# Swapping residues in a minibinder for a CUE domain-containing protein

The target is a CUE domain-containing protein from Adineta steineri.

Target sequence: MSTNEQQQNTEQLNMLKERFPHINENKLTRVLQRHDGDFDKVCARLNQREARCNKWESLETRFGPAITTLQQENPSIQSFKRFRLLKIMERFEGDLEKVNEFLQKS

Starting binder: QSMKEQFELVEDLLEGVMDRLSAMGVSAKEYDEDDIVDDIVFVLSGNVDAANTPAGRKRLVAKVAPKMKKLIAKRKAAQ

This is the structural model for those sequences.
């Protein structure tokens, strides 16, 4: 019973490695196992993951320099995680006055 | 910590939260993964080092998943 599942999972893993060569094989295996070998569902999840990665890269391109300047001017936020600062910048559409006011509250 | 390392940590935590939500009877159709990612990002703003161990990751997942389940239930009740 598990032998046929292992053969199907091995074939699916090889197809995933071809489609997502930049994702670690152990990660592909875990995602495939989580979805019980549902290849289409795994591909959809991995595409969402790639879209999120692209969004983070886009946010860094758009707001990274402004965040660096903001941290130089406000030492108290130099320890804040980059992802948090990127999301705050996105929320306020890059309005540094609003971002500064939000960051000062906490 | 590099952007790639933060991305991988957030994605690993998301997978853990999704697994826990499934174990709690919440279907993936009932939520948007991006909402969970947003909550994970804010929870990590405190202490990312706690998330670098398996025990710390389980603890963070245990905080995020019930919060998401409550929010999902509230949204369904409001429909």
């Amino acid at each position: 019973m598990s032998t046929n599942e292992q053969q199907q999972n091995t074939e699916q893993l090889n197809m995933l490695k071809e489609r997502f060569p930049h994702i670690n094989e152990n990660k592909l295996t875990r995602v495939l196992q989580r979805h019980d070998g549902d290849f289409d569902k795994v591909c959809a999840r991995l595409n969402q993951r790639e879209a999120r990665c692209n969004k983070w890269e886009s946010l860094e391109t758009r707001f990274g320099p402004a965040i660096t300047t903001l941290q130089q001017e406000n030492p108290s936020i130099q320890s804040f995680k980059r992802f948090r600062l990127l999301k705050i910048m996105e929320r306020f559409e890059g309005d540094l006055e609003k971002v500064n006011e939000f960051l000062q509250k906490s | 910590q590099s952007m790639k390392e933060q991305f991988e940590l957030v994605e690993d935590l998301l997978e853990g939260v999704m697994d826990r939500l499934s174990a709690m009877g919440v279907s993936a159709k009932e939520y948007d993964e991006d909402d969970i990612v947003d909550d994970i990002v804010f929870v990590l703003s405190g202490n990312v080092d706690a998330a670098n161990t398996p025990a710390g990751r389980k603890r963070l997942v245990a905080k995020v998943a019930p919060k998401m389940k409550k929010l999902i239930a509230k949204r369904k009740a409001a429909q």

All structures and outcomes here are computed, not measured in experiments.

## F42M + V48I

Binder F42, in helix 2, grazes target R84 and R91, while loop residue V48 rests against target K81. Does F42M + V48I make the association less stable?

Prediction: Yes, it becomes less stable. M42 has no lasting target contact and I48 still meets K81, so the contacts do not explain the decline.

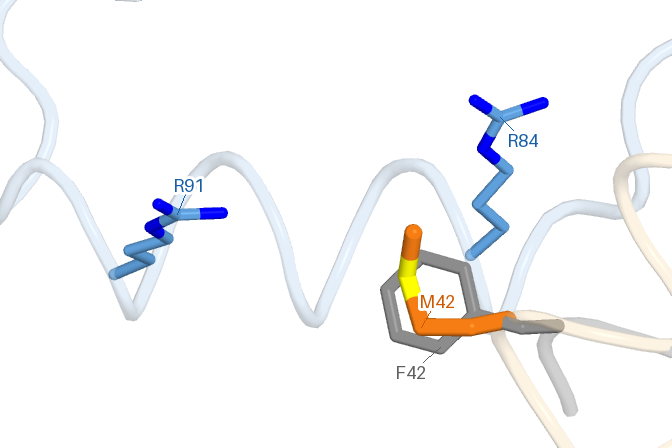
F42M near target R84 and R91, with the old side chain gray, the new one orange and target residues blue. Each close-up shows one of several predicted models, with close polar atoms joined by dashes; a bond that most other predictions lack is treated as absent in the text.

## M3V + F42M

Binder M3, in helix 1, lies against target E60, R82, F83 and L86, while F42 sits at the interface's edge. Does M3V + F42M improve binding?

Prediction: Yes, and this candidate becomes the working design. V3 meets target W56 and E60, and M42 stays clear. Binder M18 and A28 reach target R34, and binder D32 hydrogen-bonds to target Q48. Compact valine may let the binder settle differently, though neither swap is tested alone.

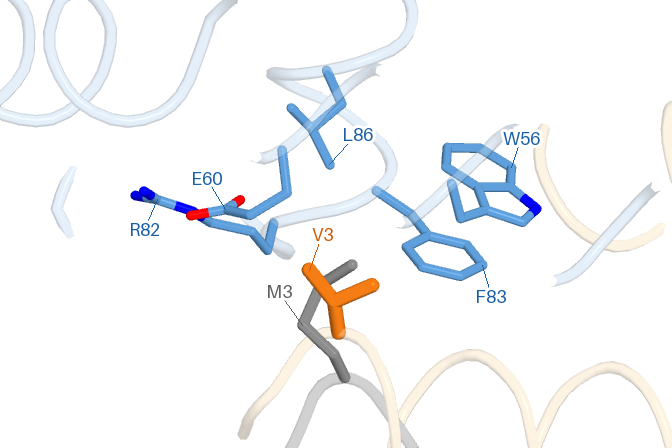
M3V near target W56, E60, R82, F83 and L86.

## V3M + Q6L

In helix 1, binder V3 touches target W56 and E60, while Q6 lies against target R82 and F83 and hydrogen-bonds to the F83 backbone. Verdict on V3M + Q6L?

Prediction: Strongly detrimental. M3 extends to target F83 and L86, and L6 touches F83 without the hydrogen bond. The larger hydrophobic pair may fit awkwardly around that ring.

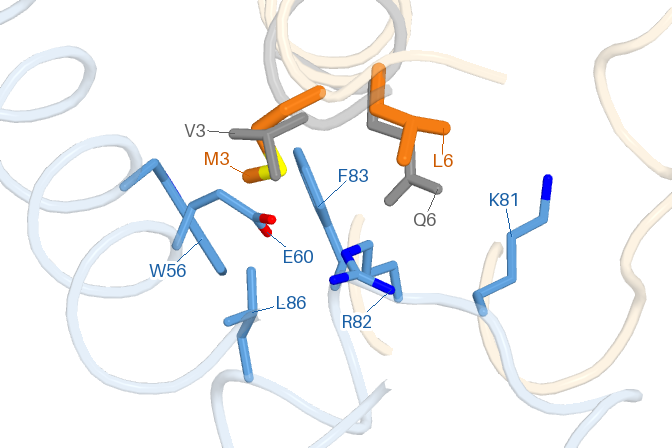
V3M + Q6L near target W56, E60, F83 and L86.

## E8I + D32E

Binder E8, in helix 1, forms salt bridges with target K27 and R49, and loop residue D32 hydrogen-bonds to target Q48. I would appreciate your view: does E8I + D32E make the binder stick better?

Prediction: No, binding becomes much worse. I8 has no steady partner, and E32 only brushes target H35. Lost charge pairing and the lost hydrogen bond may both contribute.

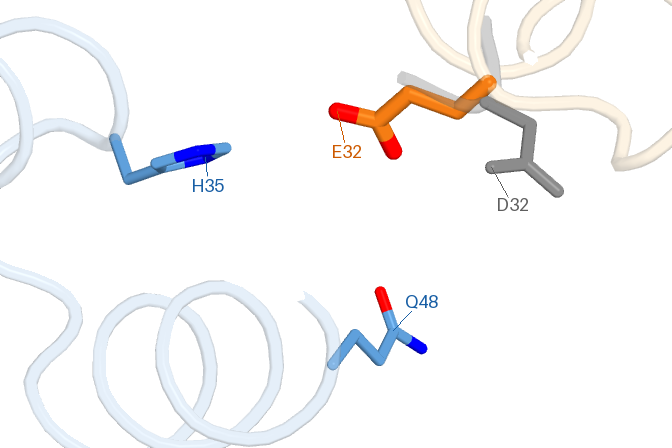
D32E near target H35 and Q48.

## F7L + V37E

Binder F7, in helix 1, nestles against target R49, R52 and C53, and V37, in helix 2, also touches R52. I'm worried F7L + V37E might wreck binding. Should I be?

Prediction: Yes, binding is expected to worsen greatly. No reliable bound arrangement emerges. Removing the ring and adding a nearby charge may disrupt packing around R52.

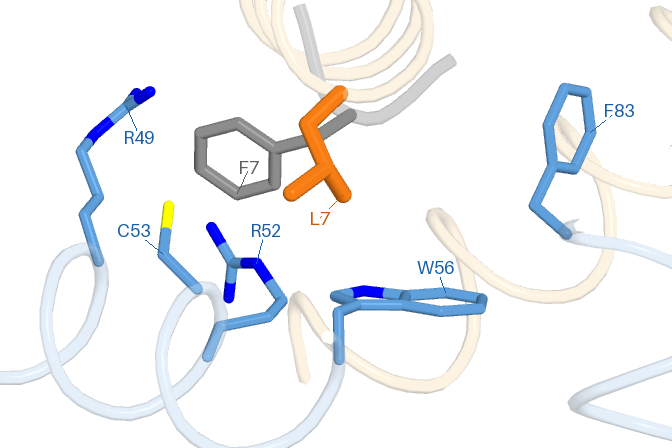
F7L near target R49, R52, C53 and W56.

## E11R + D19Y

Along helix 1, binder E11 forms salt bridges with target R49 and R52, as D19 does with target R34. Does E11R + D19Y make the association less stable?

Prediction: Yes, far less stable. The binder's placement becomes uncertain. Both acids are gone, and R11 probably faces repulsion from the target's arginines.

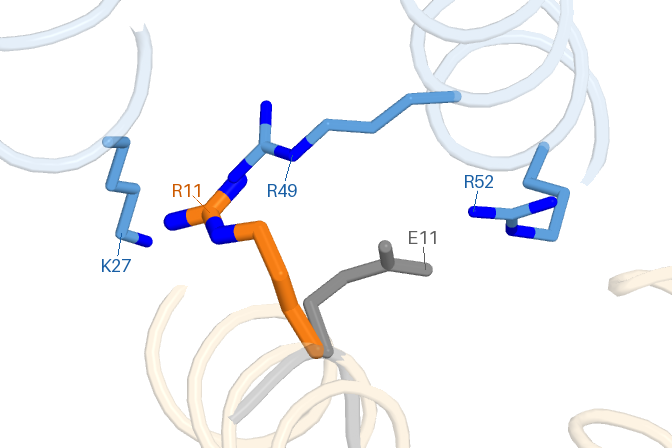
E11R laid onto the working design's pose, near target K27, R49 and R52.

## E11Q + E15Y

Binder E11 pairs with target R49 and R52, and E15, a helical turn away, with target R30 and R34. Does E11Q + E15Y improve binding?

Prediction: No, it makes binding much worse. The complex cannot be modelled with confidence. Glutamine keeps roughly glutamate's shape, but neither new residue is charged, which suggests this basic surface needs acidic partners.

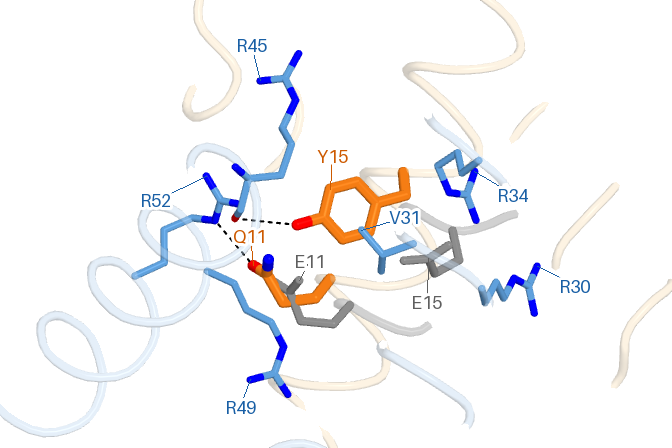
E11Q + E15Y near target R30, R34, R49 and R52.

## L14Q + E33W

Binder L14, in helix 1, skims target R52, with which E33, in helix 2, forms a salt bridge. Verdict on L14Q + E33W?

Prediction: Strongly detrimental. Q14 still skims R52, while W33 loses the bridge and only grazes target R45. The missing charge may matter, and polar glutamine could also loosen the binder's own packing.

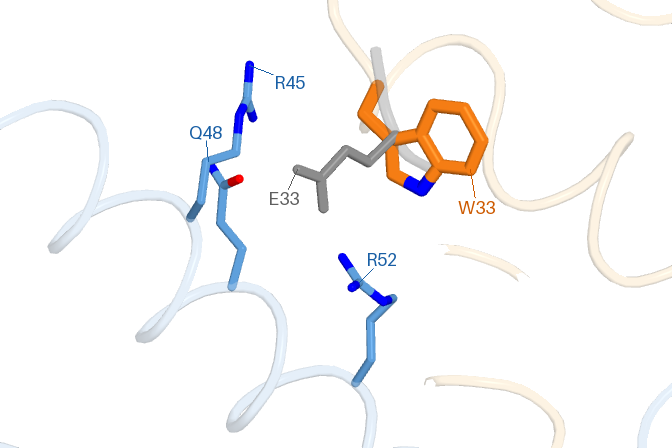
E33W near target R45, Q48 and R52.

## V41G + S45T

In helix 2, binder V41 presses against target W56 and F83, while S45 touches target R84 and makes a backbone hydrogen bond to it. In your view, does V41G + S45T make the binder stick better?

Prediction: No, binding becomes far worse. T45 meets target F80 and R84 without that bond, and G41 hardly reaches the target. Glycine probably leaves a hydrophobic gap and may weaken the helix.

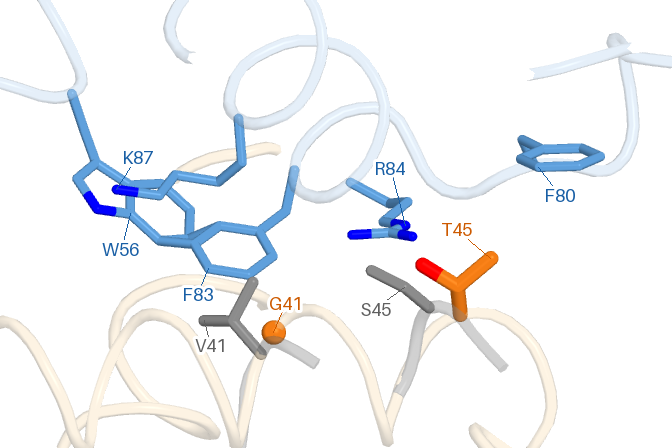
V41G + S45T near target W56, F80, F83 and R84.

## F7D + V41L

Binder F7 lies against target R49, R52 and C53, and V41 against target W56 and F83. Should I worry that F7D + V41L might wreck binding?

Prediction: Yes, binding is expected to fall sharply. No dependable complex emerges. Despite the nearby arginines, aspartate may be a poor substitute for a broad nonpolar ring, though leucine could share the blame.

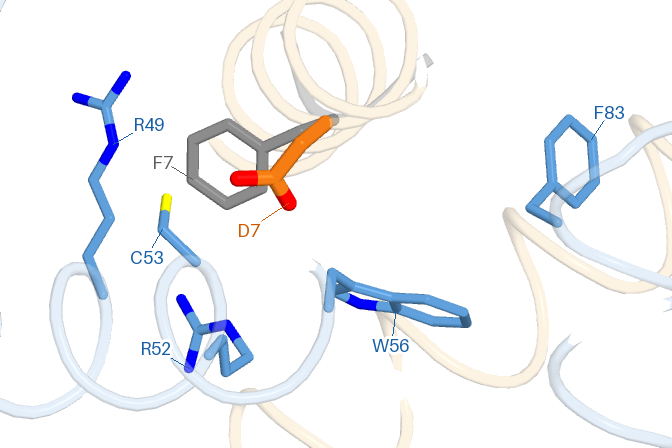
F7D near target R49, R52, C53 and W56.

## V37I + L44H

In helix 2, binder V37 rests on target R52, and L44 just brushes target K81. Does V37I + L44H make the association less stable?

Prediction: No, stability is about the same, and the swaps are not kept. I37 preserves the R52 contact, and H44 has no steady partner. A conservative swap and a peripheral one appear tolerable together.

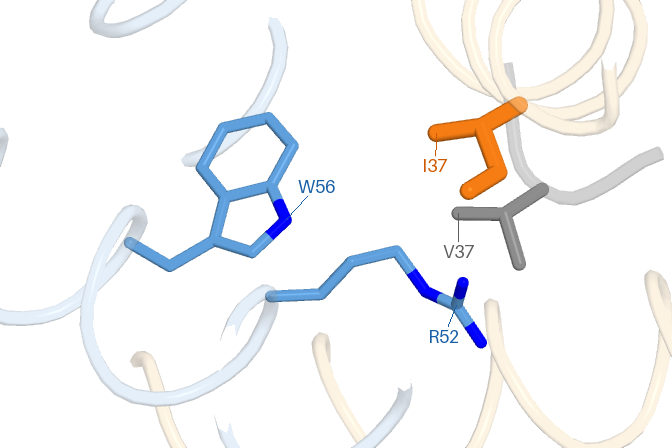
V37I near target R52 and W56.

## E11L + D34E

Binder E11 pairs with target R49 and R52. Binder D34, in helix 2, also pairs with R52 and hydrogen-bonds to target Q48. Does E11L + D34E improve binding?

Prediction: No, it makes binding much worse. As with the earlier candidates lacking E11, the binder has no reliable placement. That points to a need for this acid, although a second swap accompanies its loss each time.

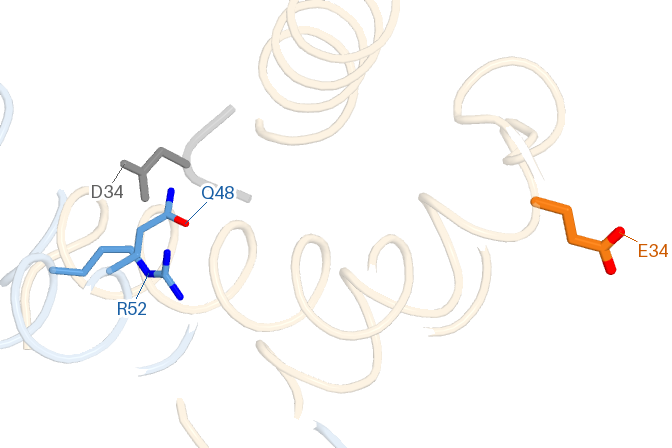
D34E laid onto the working design's pose, near target Q48 and R52.

## E33D + V41I

In helix 2, binder E33 forms a salt bridge with target R52, and V41 touches target W56 and F83. Verdict on E33D + V41I?

Prediction: Detrimental. D33 loses steady contact, and I41 meets R52 and F83 but not W56. Binder E8 and E11 also lose their bridges to target R49. Length and shape seem to matter even when the chemistry is conserved.

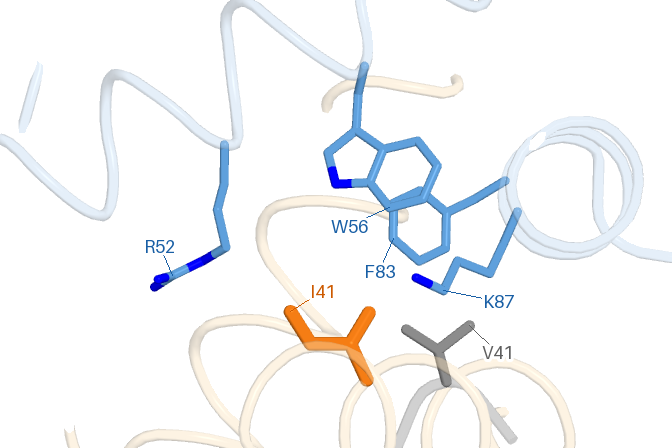
V41I near target R52, W56, F83 and K87.

## M18Q + E33Y

Binder M18, in helix 1, leans on target R34, while E33 pairs with target R52. I would value your opinion on this candidate: does M18Q + E33Y make the binder stick better?

Prediction: No, binding becomes much worse. Q18 scarcely reaches R34, and Y33 finds no lasting partner. Losing nonpolar packing and a salt bridge together is the likely cost.

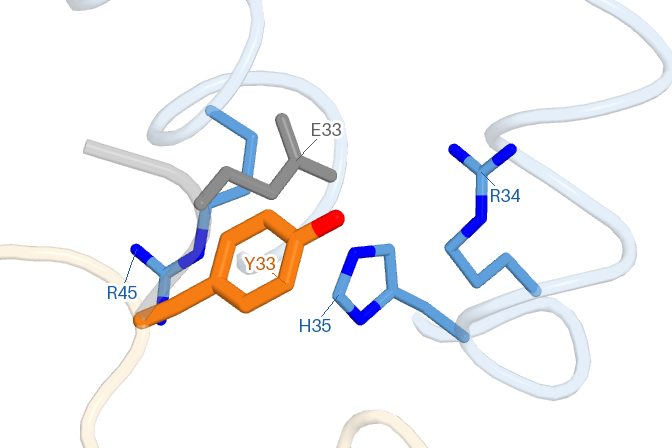
E33Y near target R34, H35 and R45, with the old binder laid onto the new pose.

## Q6W + E15W

In helix 1, binder Q6 contacts target R82 and F83, and E15 pairs with target R30 and R34. I'm worried Q6W + E15W might ruin binding. Should I be?

Prediction: Yes, binding is expected to worsen greatly. W6 lies against F83 without the backbone hydrogen bond, and W15 against target V31 and R34. The bulky rings apparently cannot make up for the polar interactions they replace.

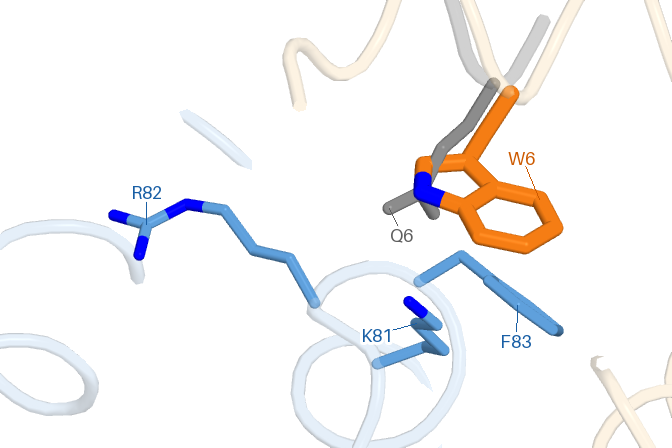
Q6W near target K81, R82 and F83.

## V3P + F7M

Early in helix 1, binder V3 touches target W56 and E60, and F7 touches target R49, R52 and C53. Does V3P + F7M make the association less stable?

Prediction: Yes, far less stable. The bound arrangement is too uncertain to assign contacts. Methionine lacks the ring's flat surface, and proline may alter the start of the helix.

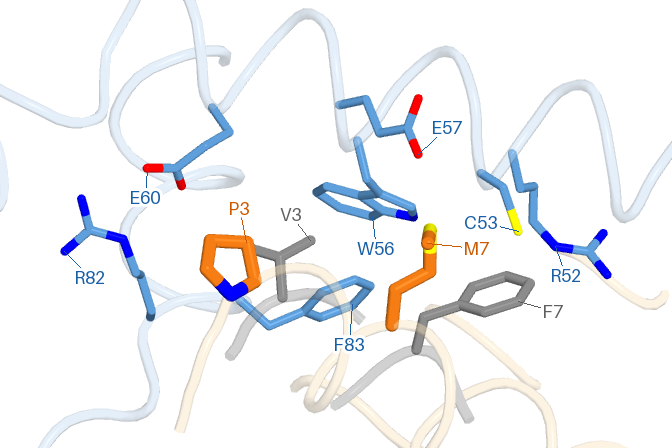
V3P + F7M near target R52, C53, W56 and E60.

## E15Y + S45A

Binder E15, in helix 1, forms salt bridges with target R30 and R34, while S45, in helix 2, contacts target R84. Does E15Y + S45A improve binding?

Prediction: No, it makes binding worse. Y15 rests on target V31, and A45 touches R84 without the backbone hydrogen bond. The lost salt bridges are a plausible cause, consistent with the other swaps of E15.

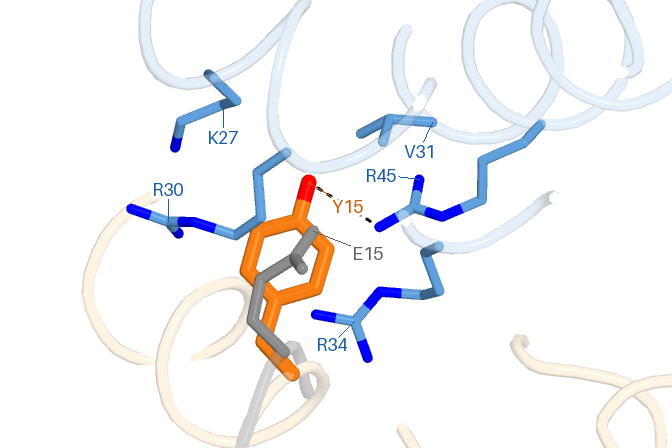
E15Y near target R30, V31 and R34.

## Q6G + V48Q

Binder Q6 touches target R82 and F83 and hydrogen-bonds to the F83 backbone, while loop residue V48 only grazes target K81. Verdict on Q6G + V48Q?

Prediction: Beneficial, and this candidate becomes the working design. G6 keeps little contact, but binder Q48 hydrogen-bonds to the backbone of target S79 and K81 and tucks against target F80, K81 and R84. Binder N52 also bonds to K81. This polar network probably outweighs what Q6 provides, though the two swaps' effects cannot be separated.

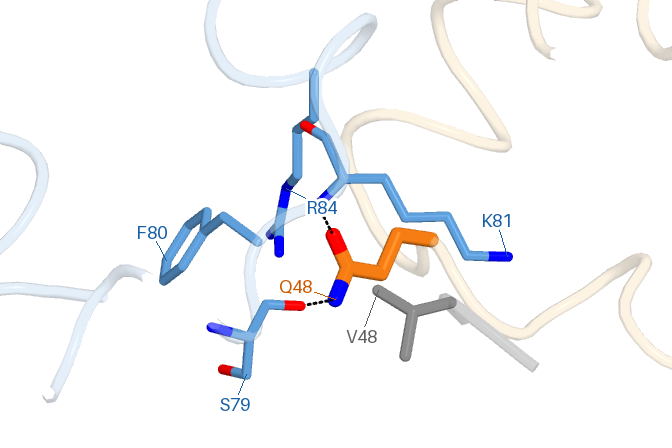
V48Q near target S79, F80, K81 and R84.

## What does this target want from a binder?

The best predicted design overall carries M3V + Q6G + F42M + V48Q.

Final binder: QSVKEGFELVEDLLEGVMDRLSAMGVSAKEYDEDDIVDDIVMVLSGNQDAANTPAGRKRLVAKVAPKMKKLIAKRKAAQ

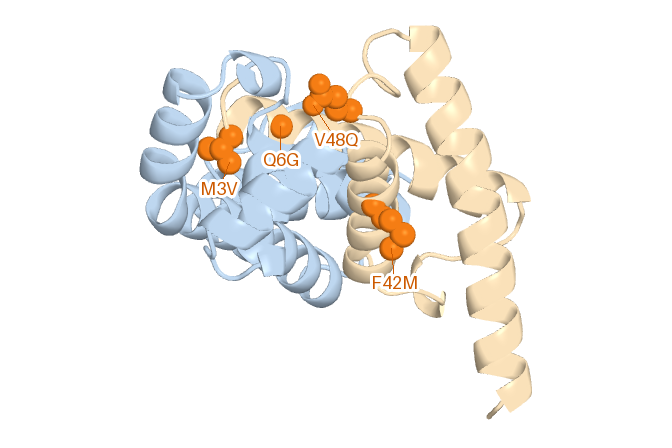
The whole final complex, with the target pale blue, the binder pale orange and side chains that differ from the start as orange spheres.

The predictions favor acids facing the target's arginines: binder E8 and E11 at R49, E15 and D19 at R30 and R34, and E11, E33 and D34 at R52. They also favor well-fitted nonpolar side chains, with aromatic F7 against target R49, R52, C53 and W56, and compact valines at binder positions 3 and 41. At binder position 48, they favor a glutamine able to hydrogen-bond to the backbone of the target's S79–K81 loop, here paired with glycine at position 6.

Because the swaps come in pairs, lessons about single positions remain inferences. The predictions argue against neutralizing or reversing the binder's interface acids, shortening E33, removing the ring at position 7, putting large hydrophobic residues at position 6, or changing the size of V41.